Interviewer: The target is a DUF943 family protein from Erwinia tracheiphila: MRDQQVCVTTDILVNNFPYTDKGKIDWWLKNKDMFKEKYGIPKPDSDGSFTVNFWDFGDGYVETDGYDRLCFSDMKPPLNCINKNSLMFVKNGKNTGMSFWVDGGIYRVKENGKTVKSNYE

The starting antibody Fv, with heavy (HC) and light (LC) chains each numbered sequentially, is: VH: EVQLVESGGGLVQPKGSLKLSCATSGFTFSDYSMHWVRQAPGKDLEWVARIRSKSKNYATYYAASVKDRITISRDDSQSMLYLEMNSLRSEDTAMYYCVREDRIFPYPLMAFWGQGTTLTVSS VL: EIQMTQTTSSLSASLGDRVTISCRASQDIEHKLNWYQQQPDGAVKLLIYYAEDLQSGVPSRFSGSGSGTDYSLTITNLEQEDIATYFCQQASRLPYTFGGGTKLEIK

The predicted pose of the binder on its target:
């Protein structure tokens, strides 16, 4: 197949985001219906997969540094980039399922609905 | 453009010492965790060591096979990564890669690799 | 230590083919599985992370799948540039370990 649809990724810029891993996950769970209703986020691909990335907005938009900033092509240069300071990823993988990627690890949603931490080193 | 350039390889006698260097450019070095990975001729890739970024207090991790003989270190002011190796053995003969971890936390993703430098320990 | 096994060490295929490379972990690694491409000159490139996520700049003809202990890399529409050795690697527990590699050749 020549045109393969990739997972839909949405980048959300935030200030004053919860500091703790549990706080971040609870915040999303509390607000996810509002994001769906008001913004249409997440926007799943045909196989149901998606990623929602939360970035710290920090001091606001900056110029590209040519290599390591996230830049938005639909914005007018030069102030169309942010520093890549990740806060949380909310992912639904085709075969990997629902997970939350936070500072302390990856929290996976199991078939029984429980969210369990999957450690990394 | 991200660049990782290893140097300092060469021929060393058993029980000798050597310090490998990795010169980095094209990114803010202090923000990234770094690795050394090696590959002996015709063998598998073997993770050697990790040193974390400044924000993670430069924490270090070593493979058991090299613990106590090898020190990973960095100089953020010069954007340099180092691997100091002592008490060298024939099994340390390998290509050594400098590897930059991606900032896709929390996952320690070995995303960008240098071209490598060869260390040969004479038999 | 988690051992990673790639039972197929060498594979030959034709341009345009579809190939699948398998990787098995000695214990559950919960999708913390990466795929790397090593060129004949030794250059290494990340292809896939977290079992199925494509690294930026990697063609969509590369895909990953699997769970638990069993993972695979699939390459469709093989191209000349795909001549390389492919390694899996687990990122679940120290020490991070690699599979033995699968050398892909095009006939």
């Amino acid at each position: 197949m020549r045109d393969q649809q990739v997972c839909v990724t949405t980048d959300i810029l935030v200030n004053n985001f919860p500091y703790t891993d549990k706080g971040k996950i609870d915040w999303w769970l509390k607000n996810k219906d509002m994001f769906k209703e008001k913004y249409g986020i997440p926007k799943p691909d045909s196989d149901g997969s998606f990623t929602v990335n939360f970035w710290d907005f920090g001091d606001g938009y900056v110029e590209t540094d040519g290599y390591d900033r996230l830049c938005f092509s639909d914005m007018k240069p030069p102030l169309n980039c942010i520093n890549k300071n990740s806060l949380m990823f909310v992912k639904n993988g085709k075969n990997t399922g629902m997970s939350f990627w936070v500072d302390g690890g990856i929290y996976r949603v199991k078939e029984n609905g429980k969210t369990v931490k999957s450690n990394y080193e | 453009e991200v660049q990782l350039v290893e140097s300092g390889g060469g021929l060393v006698q058993p029980k000798g010492s050597l310090k490998l260097s990795c010169a980095t450019s094209g990114f803010t070095f202090s923000d990234y965790s770094m690795h050394w990975v090696r590959q002996a001729p015709g063998k598998d890739l073997e993770w050697v060591a990790r040193i974390r970024s400044k924000s993670k207090n430069y924490a270090t991790y070593y493979a058991a096979s090299v613990k106590d003989r090898i020190t990973i270190s960095r100089d953020d002011s010069q954007s340099m990564l180092y691997l100091e190796m002592n008490s060298l053995r024939s099994e340390d003969t390998a290509m050594y890669y400098c590897v930059r971890e991606d900032r896709i936390f929390p996952y320690p993703l070995m995303a960008f690799w240098g071209q490598g430098t060869t260390l040969t320990v004479s038999s | 230590e988690i051992q990673m096994t790639q039972t197929t060490s060498s594979l030959s295929a034709s341009l345009g083919d579809r190939v699948t490379i398998s990787c098995r972990a000695s214990q559950d690694i919960e999708h913390k599985l990466n795929w790397y491409q090593q060129q004949p000159d030794g250059a290494v490139k990340l292809l896939i992370y977290y079992a199925e996520d494509l690294q930026s700049g990697v063609p969509s003809r590369f895909s990953g799948s699997g769970s638990g202990t069993d993972y695979s890399l699939t390459i469709t529409n093989l191209e000349q540039e795909d001549i390389a050795t492919y390694f899996c690697q687990q990122a679940s527990r120290l020490p991070y370990t690699f599979g033995g590699g699968t050398k892909l050749e095009i006939k």

Designer: The structures and the effect of every swap are computed, not measured.

Interviewer: HC T28 grazes target Y67. What does T28S do?

Designer: The modelled interface is essentially unchanged, so the starting design remains the running best. Serine grazes Y67 too, suggesting the lost methyl matters little.

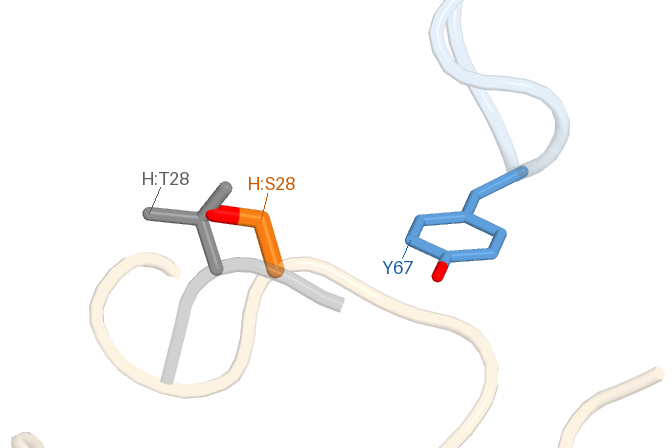
HC T28S beside Y67, with the old side chain gray, the new one orange and target residues blue. Dashes in these pictures mark polar contacts in a single prediction; only those that persist from model to model count as bonds in the text.

Interviewer: How about HC R103K/F105I with LC L94Y? R103 hydrogen-bonds to the target's K84 backbone, F105 lies against target S86, L87, V102 and D103, and L94 contacts target E121.

Designer: The mutant ranks about level. HC K103 and LC Y94 lose their predecessors' hydrogen bonds, while HC I105 keeps the packing except on D103. Those bonds seem dispensable here.

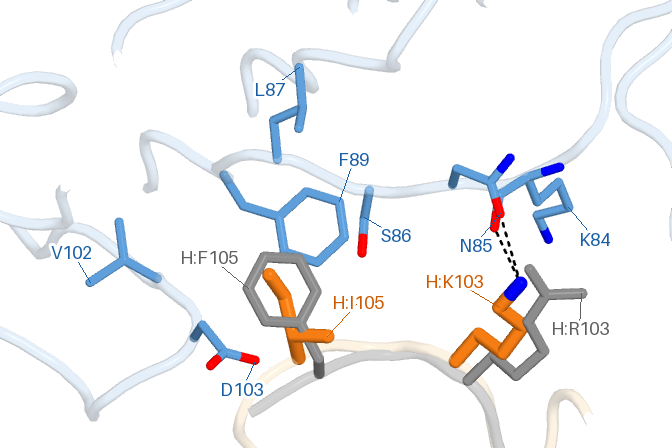
HC R103K/F105I near target K84, S86, L87, V102 and D103.

Interviewer: And HC F105N/Y107R with LC E30N? Besides F105's patch, this involves Y107, resting on target W101, and E30, hydrogen-bonded to target S118.

Designer: It is predicted to bind far worse, and no reliable pose emerges. Replacing aromatic rings with polar groups may strip away hydrophobic contact, but no single swap can be blamed.

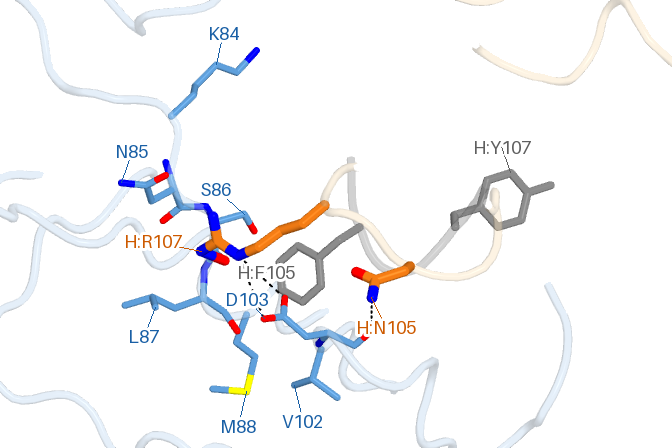
HC F105N/Y107R near target S86, L87, V102 and D103.

Interviewer: LC L94 packs against target E121 and bonds to it through its own backbone. What about L94A?

Designer: The predicted effect is neutral. Alanine gives up the packing but still makes a backbone hydrogen bond with E121, so the main chain probably matters more than the side chain.

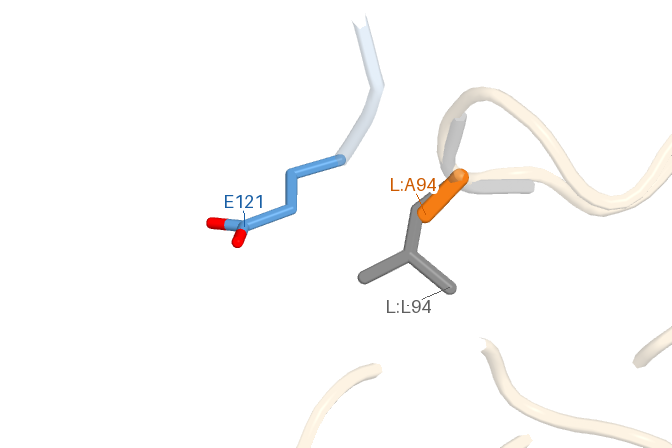
LC L94A beside target E121.

Interviewer: LC Y50 sits against target T96, W101 and I106. What happens with Y50F?

Designer: The modelled interface deteriorates sharply. Phenylalanine touches the same residues, so the contacts don't explain it. Only the hydroxyl is missing, which suggests it matters, though it has no evident bonding partner on the target.

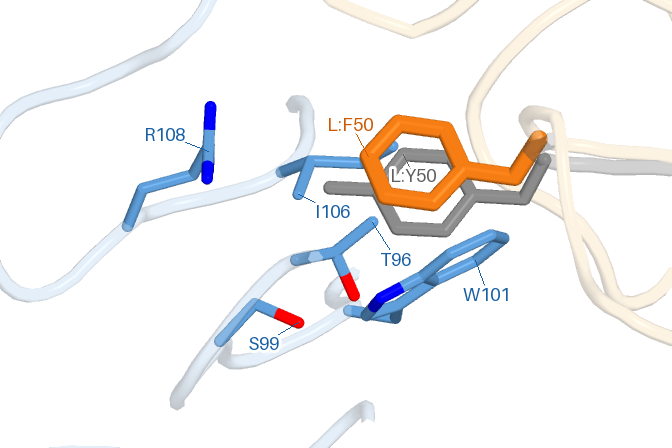
LC Y50F among target T96, S99, W101, I106 and R108.

Interviewer: HC Y32 packs against target D68 and hydrogen-bonds to it. How does Y32K fare?

Designer: It ranks lower. Despite its opposite charge, lysine only brushes D68. HC R50 and R52 gain salt bridges to target E121, but the backbone bonds from HC P106 to target Y120 and LC L94 to E121 disappear, hinting at a less favorable fit overall.

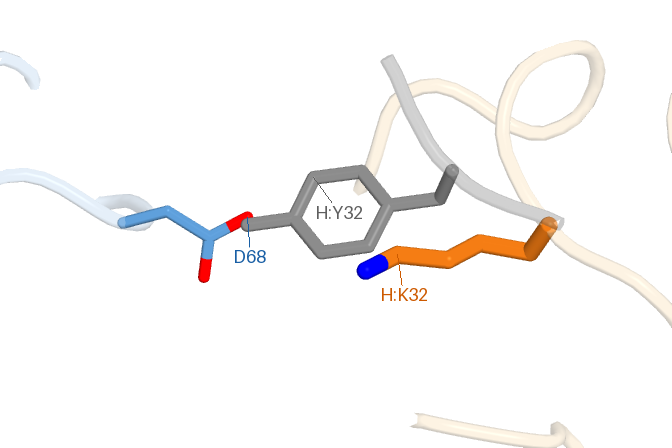
HC Y32K beside target D68.

Interviewer: Take HC F27A/R50G with LC S92R. The old residues make only glancing contacts: F27 with target Y67, R50 with target E121, and S92 with target N119 through E121.

Designer: That is computed to be unfavorable. LC R92 gains hydrogen bonds with N119 and E121, but HC G50 loses touch with the target, and HC Y32 stops packing on target D68. Removing large side chains may undermine the heavy-chain loops, though the swaps can't be separated.

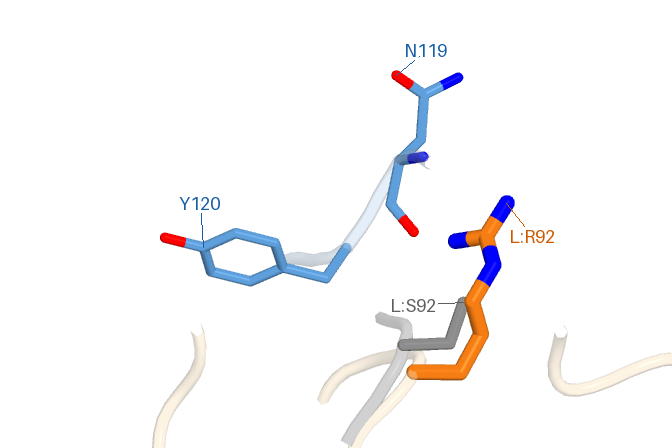
LC S92R near target N119 and Y120.

Interviewer: HC I104 rests on target F89 and W101. What does I104L give?

Designer: No real change in rank. Leucine keeps F89 and trades W101 for target W55 and K84, while HC P106 and P108 stop packing on target Y120. Either aliphatic shape appears to suit this aromatic patch.

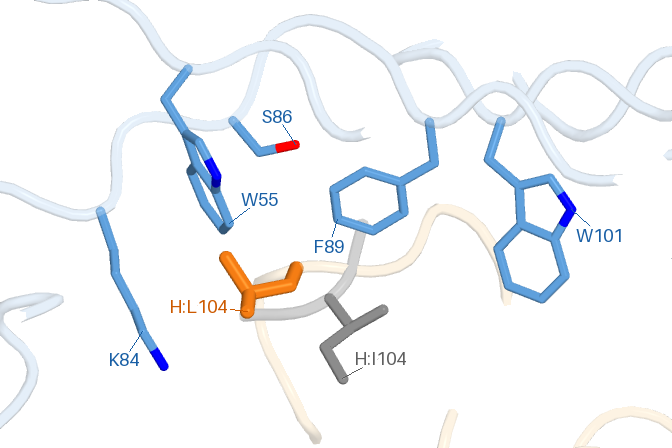
HC I104L among target W55, K84, F89 and W101.

Interviewer: What about LC E30F/A91L/L94I? E30 bonds to target S118, A91 skims target Y120, and L94 holds target E121.

Designer: The predicted effect is strongly negative, with no dependable pose to inspect. Extra bulk near Y120 or the loss of glutamate could be responsible, but that is conjecture.

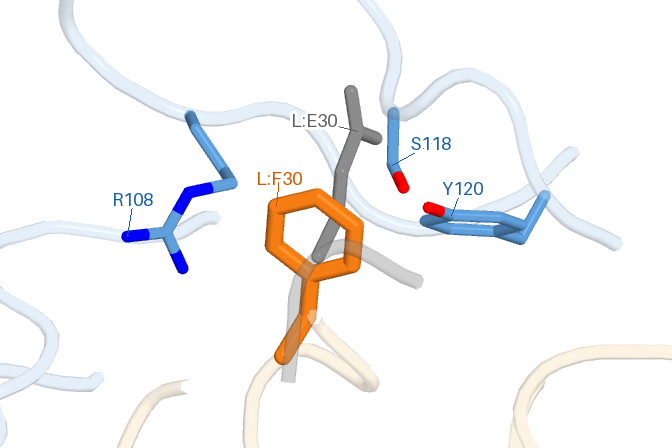
LC E30F near target R108, S118 and Y120.

Interviewer: Consider HC G26S/Y107F with LC S92T. G26 grazes target Y67, Y107 leans on target W101, and S92 lightly touches target N119 through E121.

Designer: The ranking holds steady. HC S26 packs against Y67, HC F107 spreads across target W101, I106 and Y120, and LC T92 makes a backbone bond with E121. Meanwhile HC F105 loses much of its packing, so gains and losses may cancel.

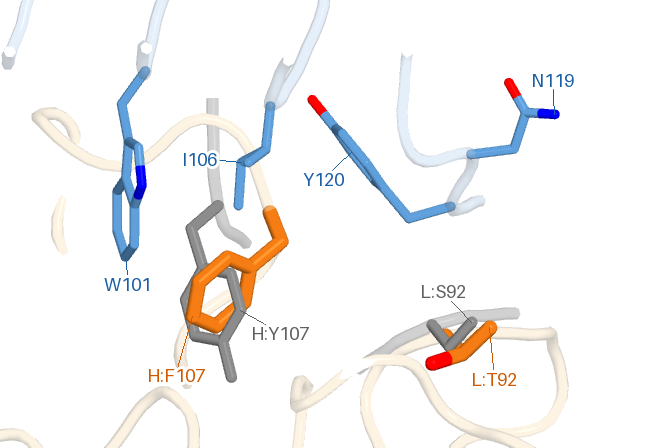
HC Y107F and LC S92T near target W101, I106, N119 and Y120.

Interviewer: LC H31 packs against target T96. What comes of H31Y?

Designer: The modelled interface improves, and this mutant becomes the running best. Tyrosine keeps T96 and also reaches target R108, while HC R103 picks up packing on target K84. The larger ring probably helps by offering a broad face to the arginine.

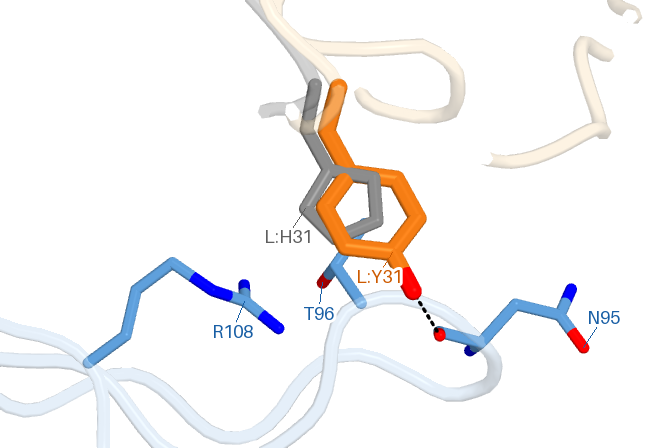
LC H31Y near target N95, T96 and R108.

Interviewer: On that background, what about HC Y32H, replacing the tyrosine bonded to target D68?

Designer: It ranks about the same and isn't kept. Histidine, like lysine, hardly reaches D68, so losing that bond is unlikely to explain the lysine result by itself.

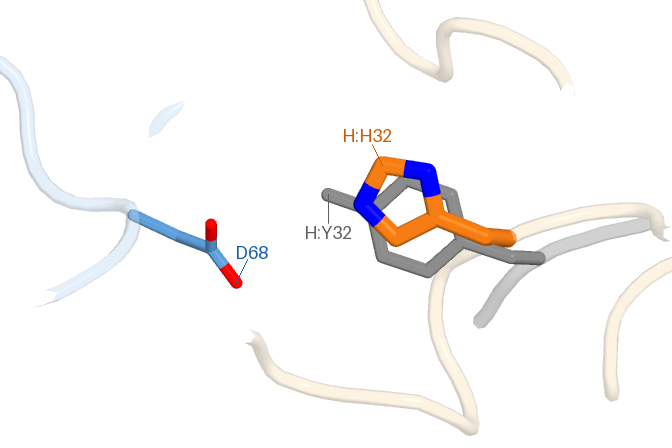
HC Y32H beside target D68.

Interviewer: And HC P106A/P108K with LC K32L? P106 packs on target W101, G105 and I106 and bonds through its backbone to target Y120. P108 and K32 both lean on Y120, and K32 also hydrogen-bonds to target S118 and N119.

Designer: This is predicted to bind better, and all three swaps join the running best. HC A106 makes only light contact, HC K108 hydrogen-bonds to the backbone of target E121, and LC L32 keeps just the Y120 packing. HC F105 extends to target M88 and LC E30 forms a salt bridge with target R108, while HC K56 loses its bridge to target D103. Removing the prolines may let the loop resettle, but the credit belongs to the set.

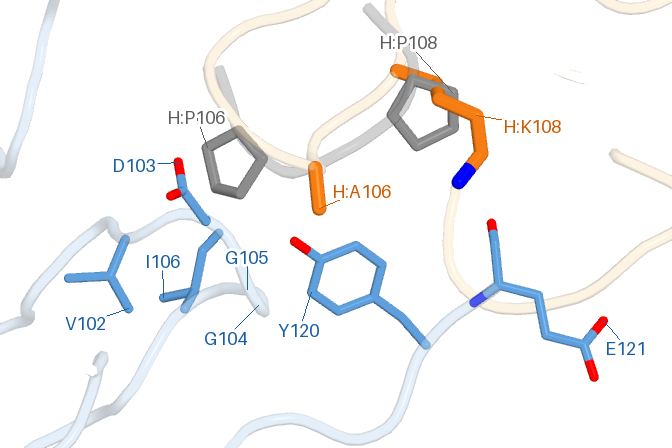
HC P106A/P108K near target G105, I106, Y120 and E121.

Interviewer: HC M110 has no stable contact with the target. Does M110L matter?

Designer: It is computed to be neutral and isn't carried forward. Leucine makes no lasting contact either, as might be expected of a conservative swap away from the interface.

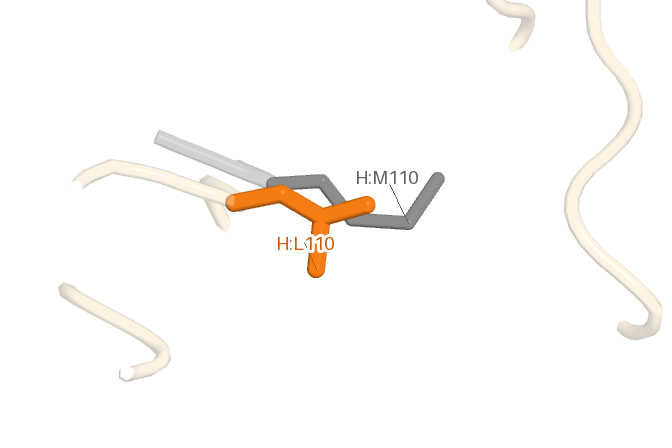
HC M110L, with no target residue close enough to draw.

Interviewer: What of HC F105T with LC Y31V/R93K? F105 now covers target S86 through F89, W101 and V102. Y31 touches target N95, T96 and R108, and R93 engages target N119 and E121.

Designer: The mutant ranks lower. HC T105 retains only W101, LC V31 loses N95, and LC K93 has no lasting contact. The hydrogen bonds from LC S92, L94 and Y96 to E121 also vanish. Smaller side chains plausibly cover too little surface, though each swap's share is unknown.

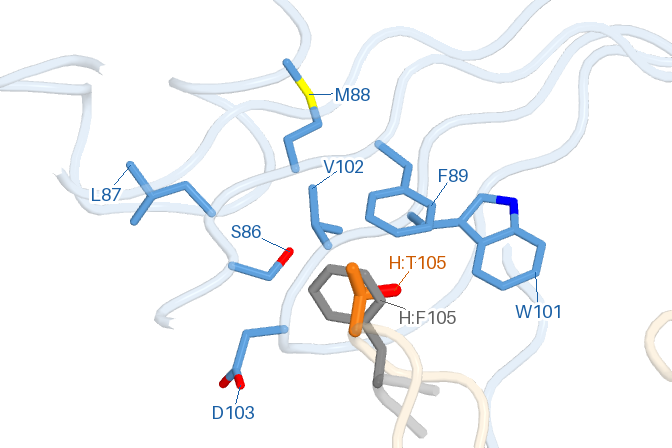
HC F105T near target S86, L87, M88, F89, W101 and V102.

Interviewer: HC S53 makes no consistent contact with the target. What does S53D do?

Designer: The modelled interface is much as before, and the running best stays. Aspartate also finds no target partner, so its charge probably goes unused.

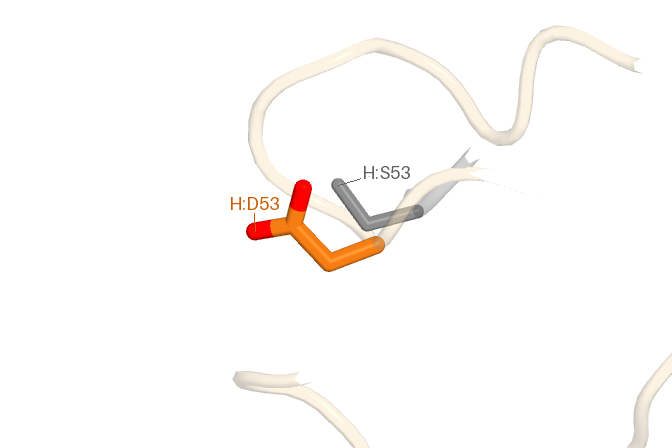
HC S53D, with no target residue near enough to show.

Interviewer: Which design comes out best overall?

Designer: The one carrying HC P106A/P108K and LC H31Y/K32L. It ranks above the start, with a confidently predicted interface: VH: EVQLVESGGGLVQPKGSLKLSCATSGFTFSDYSMHWVRQAPGKDLEWVARIRSKSKNYATYYAASVKDRITISRDDSQSMLYLEMNSLRSEDTAMYYCVREDRIFAYKLMAFWGQGTTLTVSS VL: EIQMTQTTSSLSASLGDRVTISCRASQDIEYLLNWYQQQPDGAVKLLIYYAEDLQSGVPSRFSGSGSGTDYSLTITNLEQEDIATYFCQQASRLPYTFGGGTKLEIK

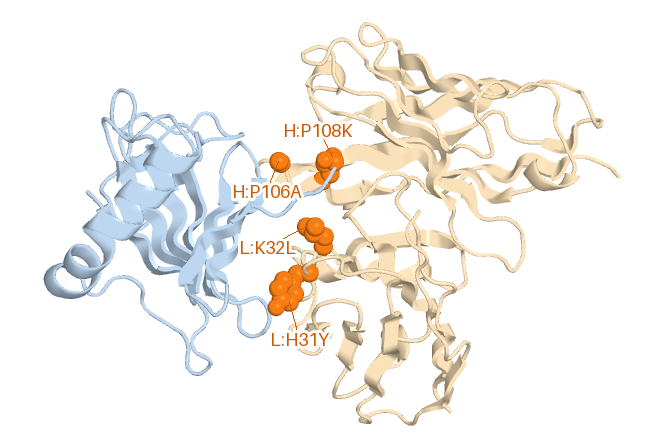
The final complex, with the target pale blue, the binder pale orange and side chains that differ from the start as orange spheres.

Interviewer: So what does this target want from a binder?

Designer: The predictions favor hydrophobic cover for the target strands around L87, F89 and W101: isoleucine or leucine at HC 104, a large nonpolar residue at HC 105, and an aromatic ring at HC 107. They favor tyrosine at LC 31, against target T96 and R108, and at LC 50, against target T96, W101 and I106.

Polar contacts surround that core. LC E30 pairs with target R108, LC D53 with target K91, and LC E52 with the target's K94 to T96 loop, although the last two acids are never varied. LC L32 packs on target Y120, while HC K108 and the LC 92 to 96 loop hold target E121, largely through backbone atoms. Alanine at HC 106, lysine at HC 108 and leucine at LC 32 are supported only as a group.

The clearest swaps to avoid are LC Y50F and HC Y32K. Polar residues at HC 105 and replacements for LC E30 also look risky, though they appear only alongside other swaps.